# Fitting a nanobody to a charged helical surface

How does a binder reach nonpolar side chains that lie among charged ones? Covering hydrocarbon is generally favorable, but covering a charge strips away water that a polar partner must replace. This site on the NitT/TauT family transport system ATP-binding protein of Microbacterium pseudoresistens poses that problem: its helices mix leucine, valine and isoleucine with glutamate and arginine.

Target sequence: MKSIDLEVPKGQFLCLVGPSGCGKTTLLNMISGALRPERGSVNVNTQKPRASAVGYMFARDSLMPWRPVRTNVAYALELRGVRKQDRLARADEMLELVGLGGKGHLHPQQLSHGMRQRANLARTLALDPELMLVDEPFGALDAQTKARLQGEFLRIWEGTGKTVIFVTHDLSEAALIADRIVVMGEGEIRKDITVDFERPRDLDKLRFASGYQDLVHSLWGLFSSGEEQ

Starting nanobody (VHH) sequence: QVQLVESGGGLVQPGGSLRLSCVDSRSISKFYDLNWYRQAPGKERELVAALYTFGRTYYADSVKGRFTISRDNAKNTVYLQMRDLKPEDTAVYYCNLYKPFSDDPPPWGQGTQVTVSS

All structures and binding outcomes here are computed, and none is an experimental measurement. Numbering runs sequentially along each chain, without an antibody scheme. Each mutant is made from and compared with the incumbent, the best design so far. The nanobody's binding loops are CDR1, CDR2 and CDR3.

## CDR3 and the target helices

What does Phe101Gln/Ser102Glu do in the binder's CDR3?

Prediction: The mutant ranks far worse, and the starting design remains the incumbent. Phe101 lies against target Val98, Arg118, Leu149, Glu152 and Ile156, while its backbone hydrogen-bonds to Arg148 and Glu152. Binder Ser102 only grazes target Arg148. The mutant cannot be placed reliably, so its contacts are unknown. Losing a large nonpolar ring is a plausible cause, but the added charge may also contribute.

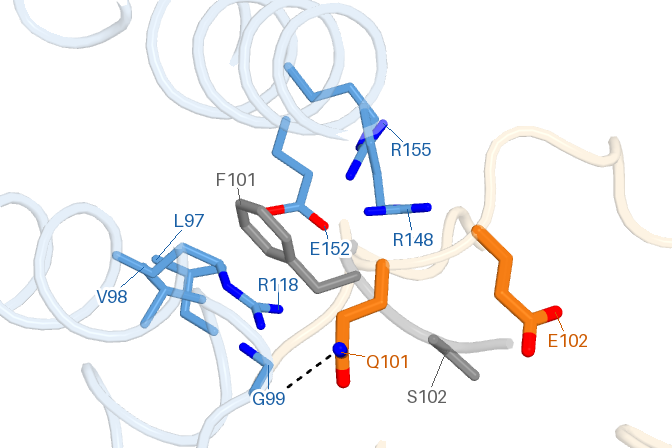
Phe101Gln/Ser102Glu near target Val98, Arg118, Arg148 and Glu152, with old side chains in gray, new ones in orange and target residues in blue. In every panel, a dashed line is a polar contact in that particular model; only those that persist from model to model count as bonds in the text.

How does Thr53Leu/Phe101Ile, spanning CDR2 and CDR3, fare?

Prediction: This is a far poorer predicted binder, and neither substitution is kept. Binder Thr53 makes only glancing contact with target Leu97, whereas Phe101 is extensively engaged. Again, no dependable bound arrangement emerges. Nonpolar character alone may be insufficient at position 101, although this pair cannot separate the two substitutions.

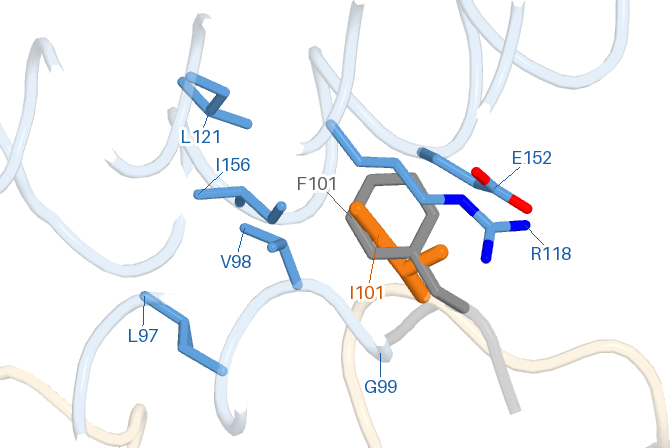
Phe101Ile beside target Val98, Arg118, Glu152 and Ile156.

## CDR2 and the surface around target Leu97

What follows from Phe54Leu in CDR2?

Prediction: Predicted binding is improved, and the mutant becomes the incumbent. Leucine rests on target Leu97 and Thr160, just as phenylalanine does. Nearby, binder Thr53 now settles against Leu97, and binder Arg56 gains a hydrogen bond between its backbone and that of target Gly159. Binder Asp61 also no longer sits close to the like charge of target Glu198. The smaller side chain may let the loop seat more snugly.

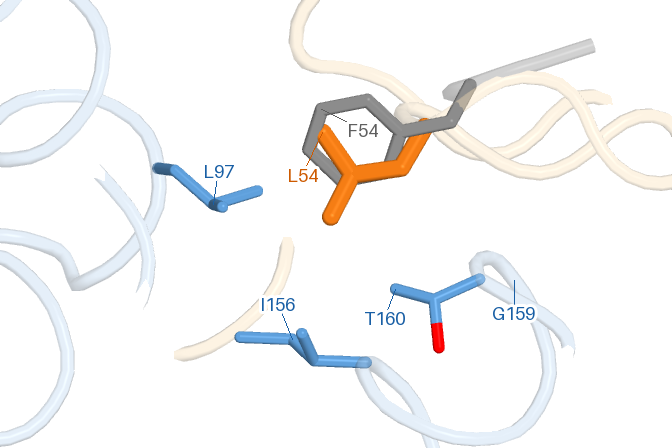
Phe54Leu with target Leu97, Ile156, Gly159 and Thr160.

What happens with Tyr58Ile/Pro100Tyr, in CDR2 and CDR3 respectively?

Prediction: The pair ranks far better and joins Leu54 in the incumbent. Ile58 keeps the old tyrosine's contact with target Pro200. Where binder Pro100 touches only target Ile156, Tyr100 reaches Leu97 and Arg155 as well, while binder Phe101 gives up its contact with Ile156. A broad ring can cover both aliphatic side chains and part of an arginine, which may explain the gain. Neither substitution is tested alone, however, so the credit belongs to the pair.

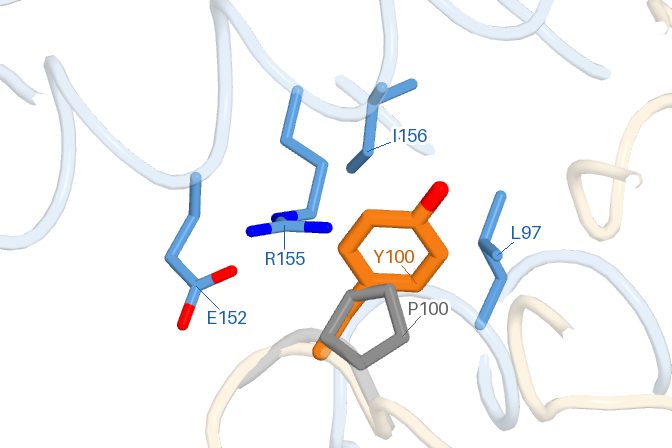
Pro100Tyr among target Leu97, Glu152, Arg155 and Ile156.

Where does Leu54His in CDR2 rank?

Prediction: It ranks far worse, so leucine stays. In the current incumbent, Leu54 touches target Leu97, Leu125 and Thr160, and histidine loses Leu125. The packing of binder Thr53 and the backbone bond between binder Arg56 and target Gly159 also disappear, and binder Asp61 again approaches target Glu198. Binder Phe101 regains target Ile156, evidently without compensating. Since both phenylalanine and histidine trail leucine, this spot seems to prefer an aliphatic shape to a ring, with polarity perhaps an added cost.

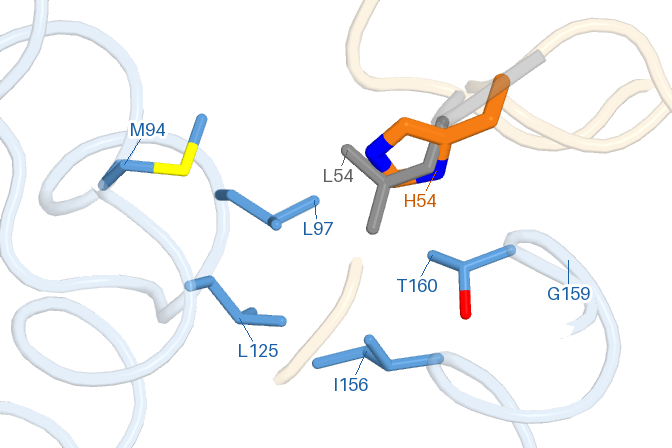
Leu54His near target Met94, Leu97, Leu125 and Thr160.

What is the effect of Thr53Val/Pro106Ala, in CDR2 and CDR3?

Prediction: Predicted binding is essentially unchanged, and the incumbent stands. Valine leans on target Leu97 as threonine does. Neither proline nor alanine at binder position 106 makes lasting contact with the target.

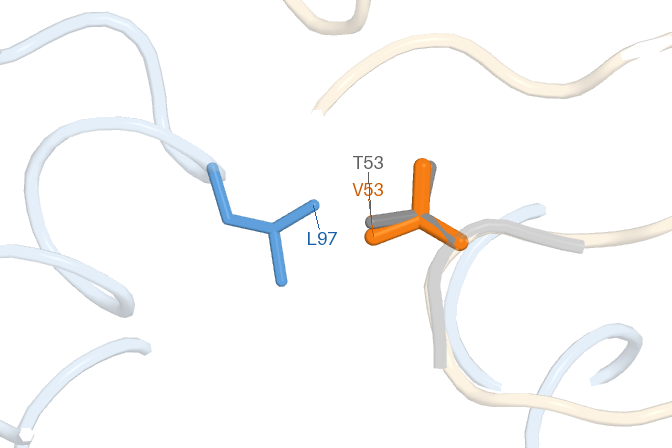
Thr53Val next to target Leu97.

What does the CDR2 substitution Thr53Val do alone?

Prediction: It ranks about level with the incumbent and is not adopted. The two side chains share a branched shape, and both touch target Leu97. Threonine's hydroxyl therefore appears to matter little here.

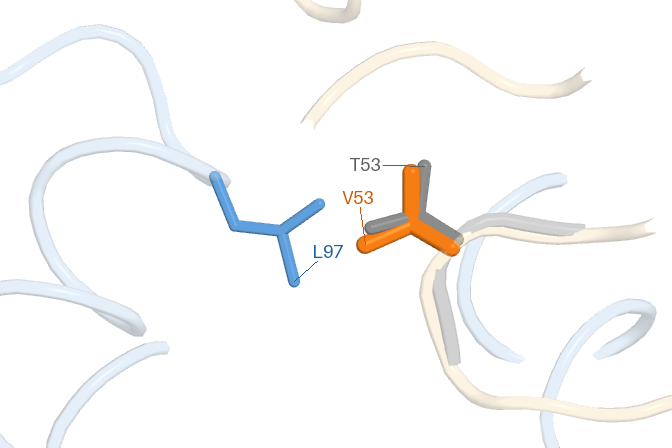
Thr53Val and target Leu97 in close-up.

## CDR1 and positions off the contact surface

How does Phe31His in CDR1 compare?

Prediction: The ranking is about the same, and Phe31 is retained. Either ring lies against target Glu93 and Glu96. This acidic patch seems to accept a more polar ring, though histidine gains no hydrogen bond or salt bridge.

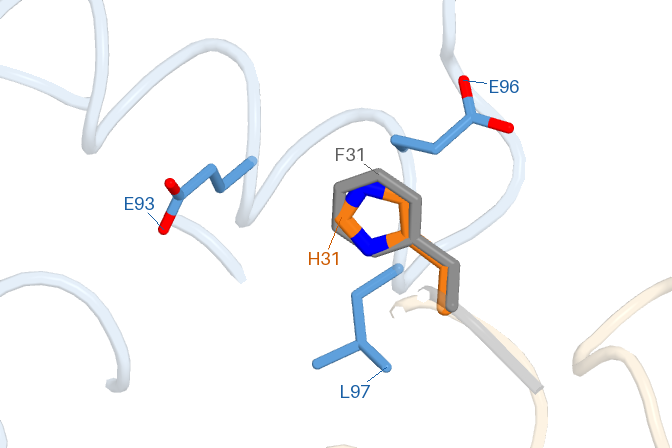
Phe31His beside target Glu93, Glu96 and Leu97.

What comes of Leu34Lys, also in CDR1?

Prediction: The mutant is a comparable predicted binder and is not carried forward. Neither side chain engages the target steadily, so the new charge has no partner there. This says little about how lysine would affect the nanobody's own folding.

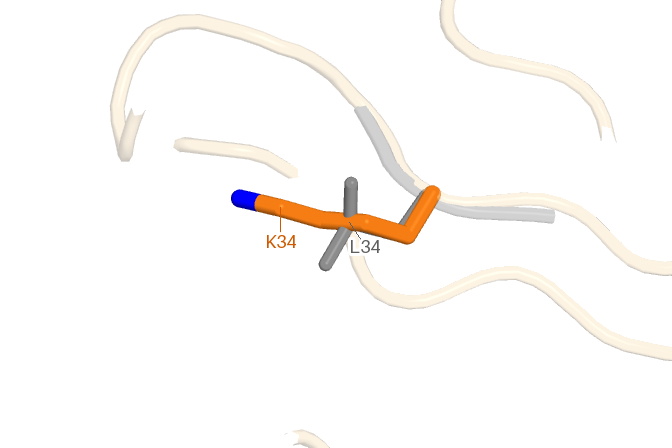
Leu34Lys, with no target residue near enough to draw.

What about Pro106Ala by itself in CDR3?

Prediction: Predicted binding stays much the same, and proline remains. The position has no persistent target contact before or after. Proline's restraint on the backbone appears unnecessary for the modelled interface.

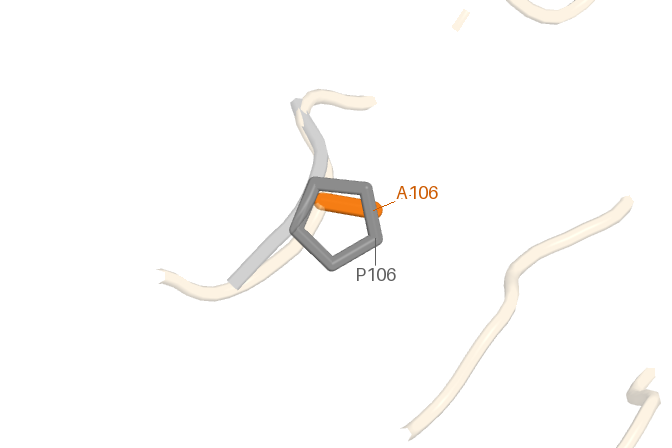
Pro106Ala, with no target residue within drawing range.

## CDR2 at the target loop, and the periphery

How does the design respond to Arg56Trp in CDR2?

Prediction: Predicted binding is greatly reduced, so Arg56 is kept. Arginine hydrogen-bonds to the backbone of target Glu158 and lies along Gly159 and Gly161. Tryptophan preserves those glycine contacts, including the backbone bond to Gly159, and adds target Thr160, but loses the bond to Glu158. Binder Lys30 also stops packing against target Glu93. Helix ends often expose backbone carbonyls, so a flexible, positive donor probably suits this spot better than a bulky ring.

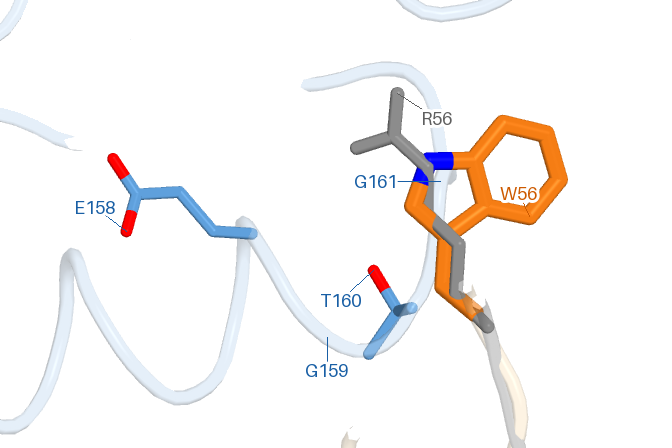
Arg56Trp alongside target Glu158, Gly159, Thr160 and Gly161.

What does Leu34Lys/Pro106Ala do across CDR1 and CDR3?

Prediction: The combination ranks about the same, leaving the incumbent in place. Neither position holds a target contact in either design, and the result matches those of the separate substitutions.

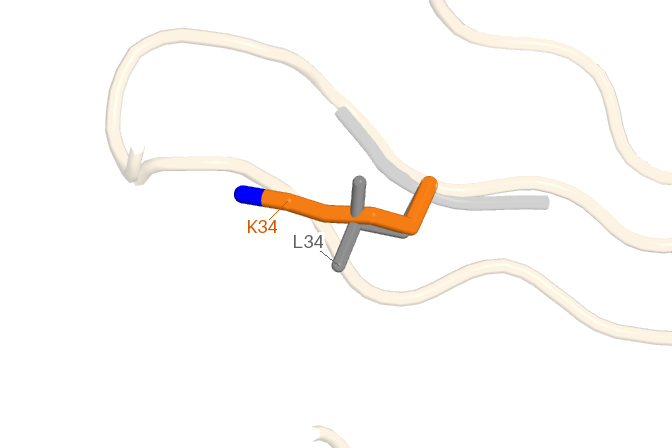
Leu34Lys in close-up, too far from target residues for any to be drawn.

## CDR3 around target Glu152 and Arg155

How does Tyr100His in CDR3 fare?

Prediction: Predicted binding is about unchanged, and Tyr100 stays. Histidine maintains the contacts with target Leu97, Arg155 and Ile156 and adds a hydrogen bond to Glu152. Either ring seems able to cover this patch. The extra bond may merely repay the cost of removing water from its partners.

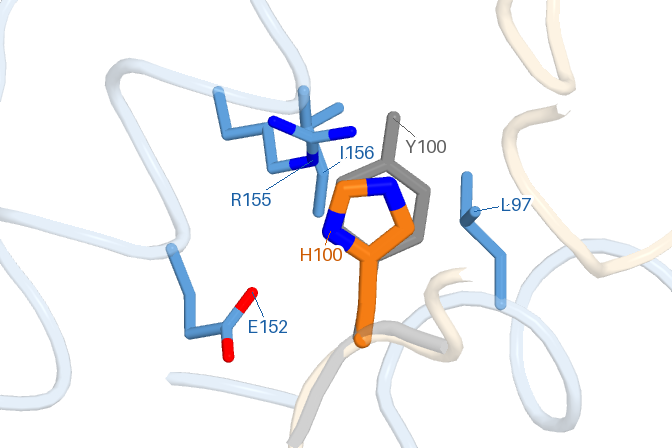
Tyr100His with target Leu97, Glu152, Arg155 and Ile156.

What happens when Phe101Ile is made alone in CDR3?

Prediction: The mutant is a far poorer predicted binder and is set aside. In the incumbent, Phe101 fits against target Val98, Arg118, Leu149 and Glu152, with its backbone bonded to Arg148 and Glu152. Isoleucine yields no trustworthy placement to compare. This time the loss traces to position 101, suggesting that a flat aromatic ring supplies a fit that a shorter, branched side chain cannot.

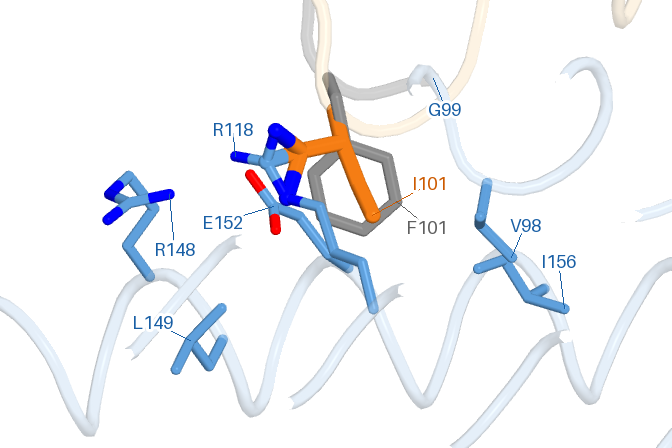
Phe101Ile near target Val98, Arg118, Arg148, Leu149 and Glu152.

Where does the CDR3 pair Tyr98Arg/Tyr100His rank?

Prediction: It ranks worse, and the incumbent holds. Binder Tyr98 hydrogen-bonds to target Glu152 and rests against both Glu152 and Arg155. Arginine forms a salt bridge with Glu152 and still touches Arg155, but now brings like charges together. Binder His100 makes the same contacts as in its single mutant, which ranks level. Arg98 is thus the likelier cause, perhaps because repulsion outweighs the new salt bridge.

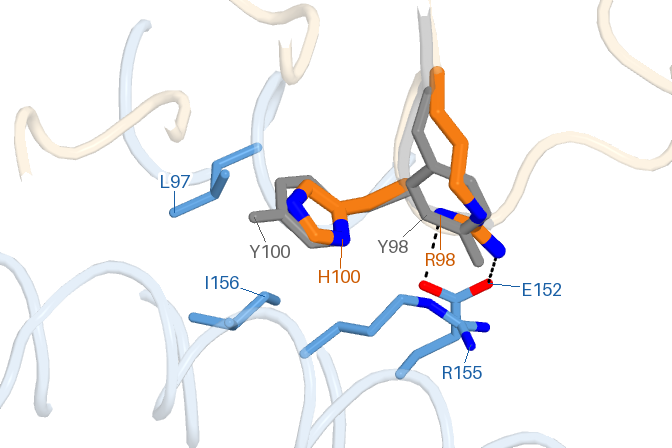
Tyr98Arg/Tyr100His among target Leu97, Glu152, Arg155 and Ile156.

## The whole interface

The best design overall carries Phe54Leu/Tyr58Ile/Pro100Tyr. It ranks far better than the start, and its interface is predicted with moderate confidence.

Final sequence: QVQLVESGGGLVQPGGSLRLSCVDSRSISKFYDLNWYRQAPGKERELVAALYTLGRTIYADSVKGRFTISRDNAKNTVYLQMRDLKPEDTAVYYCNLYKYFSDDPPPWGQGTQVTVSS

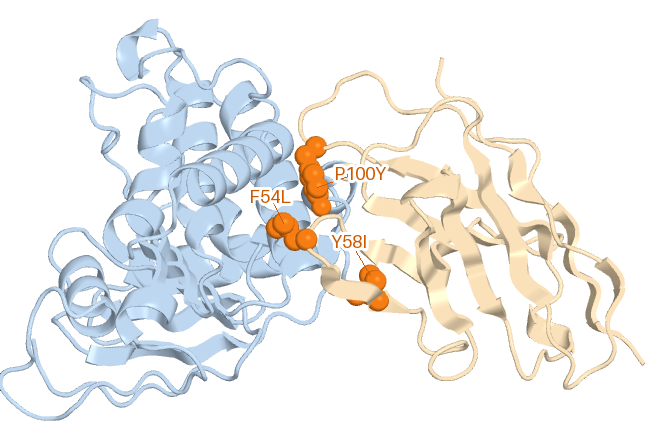
The final complex, with the target in pale blue, the binder in pale orange and side chains that differ from the start as orange spheres.

The predictions favor a binder with phenylalanine at 101, leucine at 54 against the target's leucines, and arginine at 56 to bond with the target backbone. They also favor a ring at 100, tyrosine or histidine, in company with Ile58. At binder position 98, neutral tyrosine is preferred to arginine beside the target's opposite charges.

Modelled salt bridges surround these contacts, joining binder Lys30, Asp33, Lys99 and Asp103 to target Glu93, Arg155, Glu96 and Arg148 respectively, though no mutant tests them. Binder positions 31, 34 and 106 tolerate the substitutions tried, as 53 tolerates valine, without predicted gain.

The predictions argue against removing the ring at 101, placing one at 54, trading the side-chain hydrogen bond at 56 for bulk, or adding a positive charge at 98 next to target Arg155.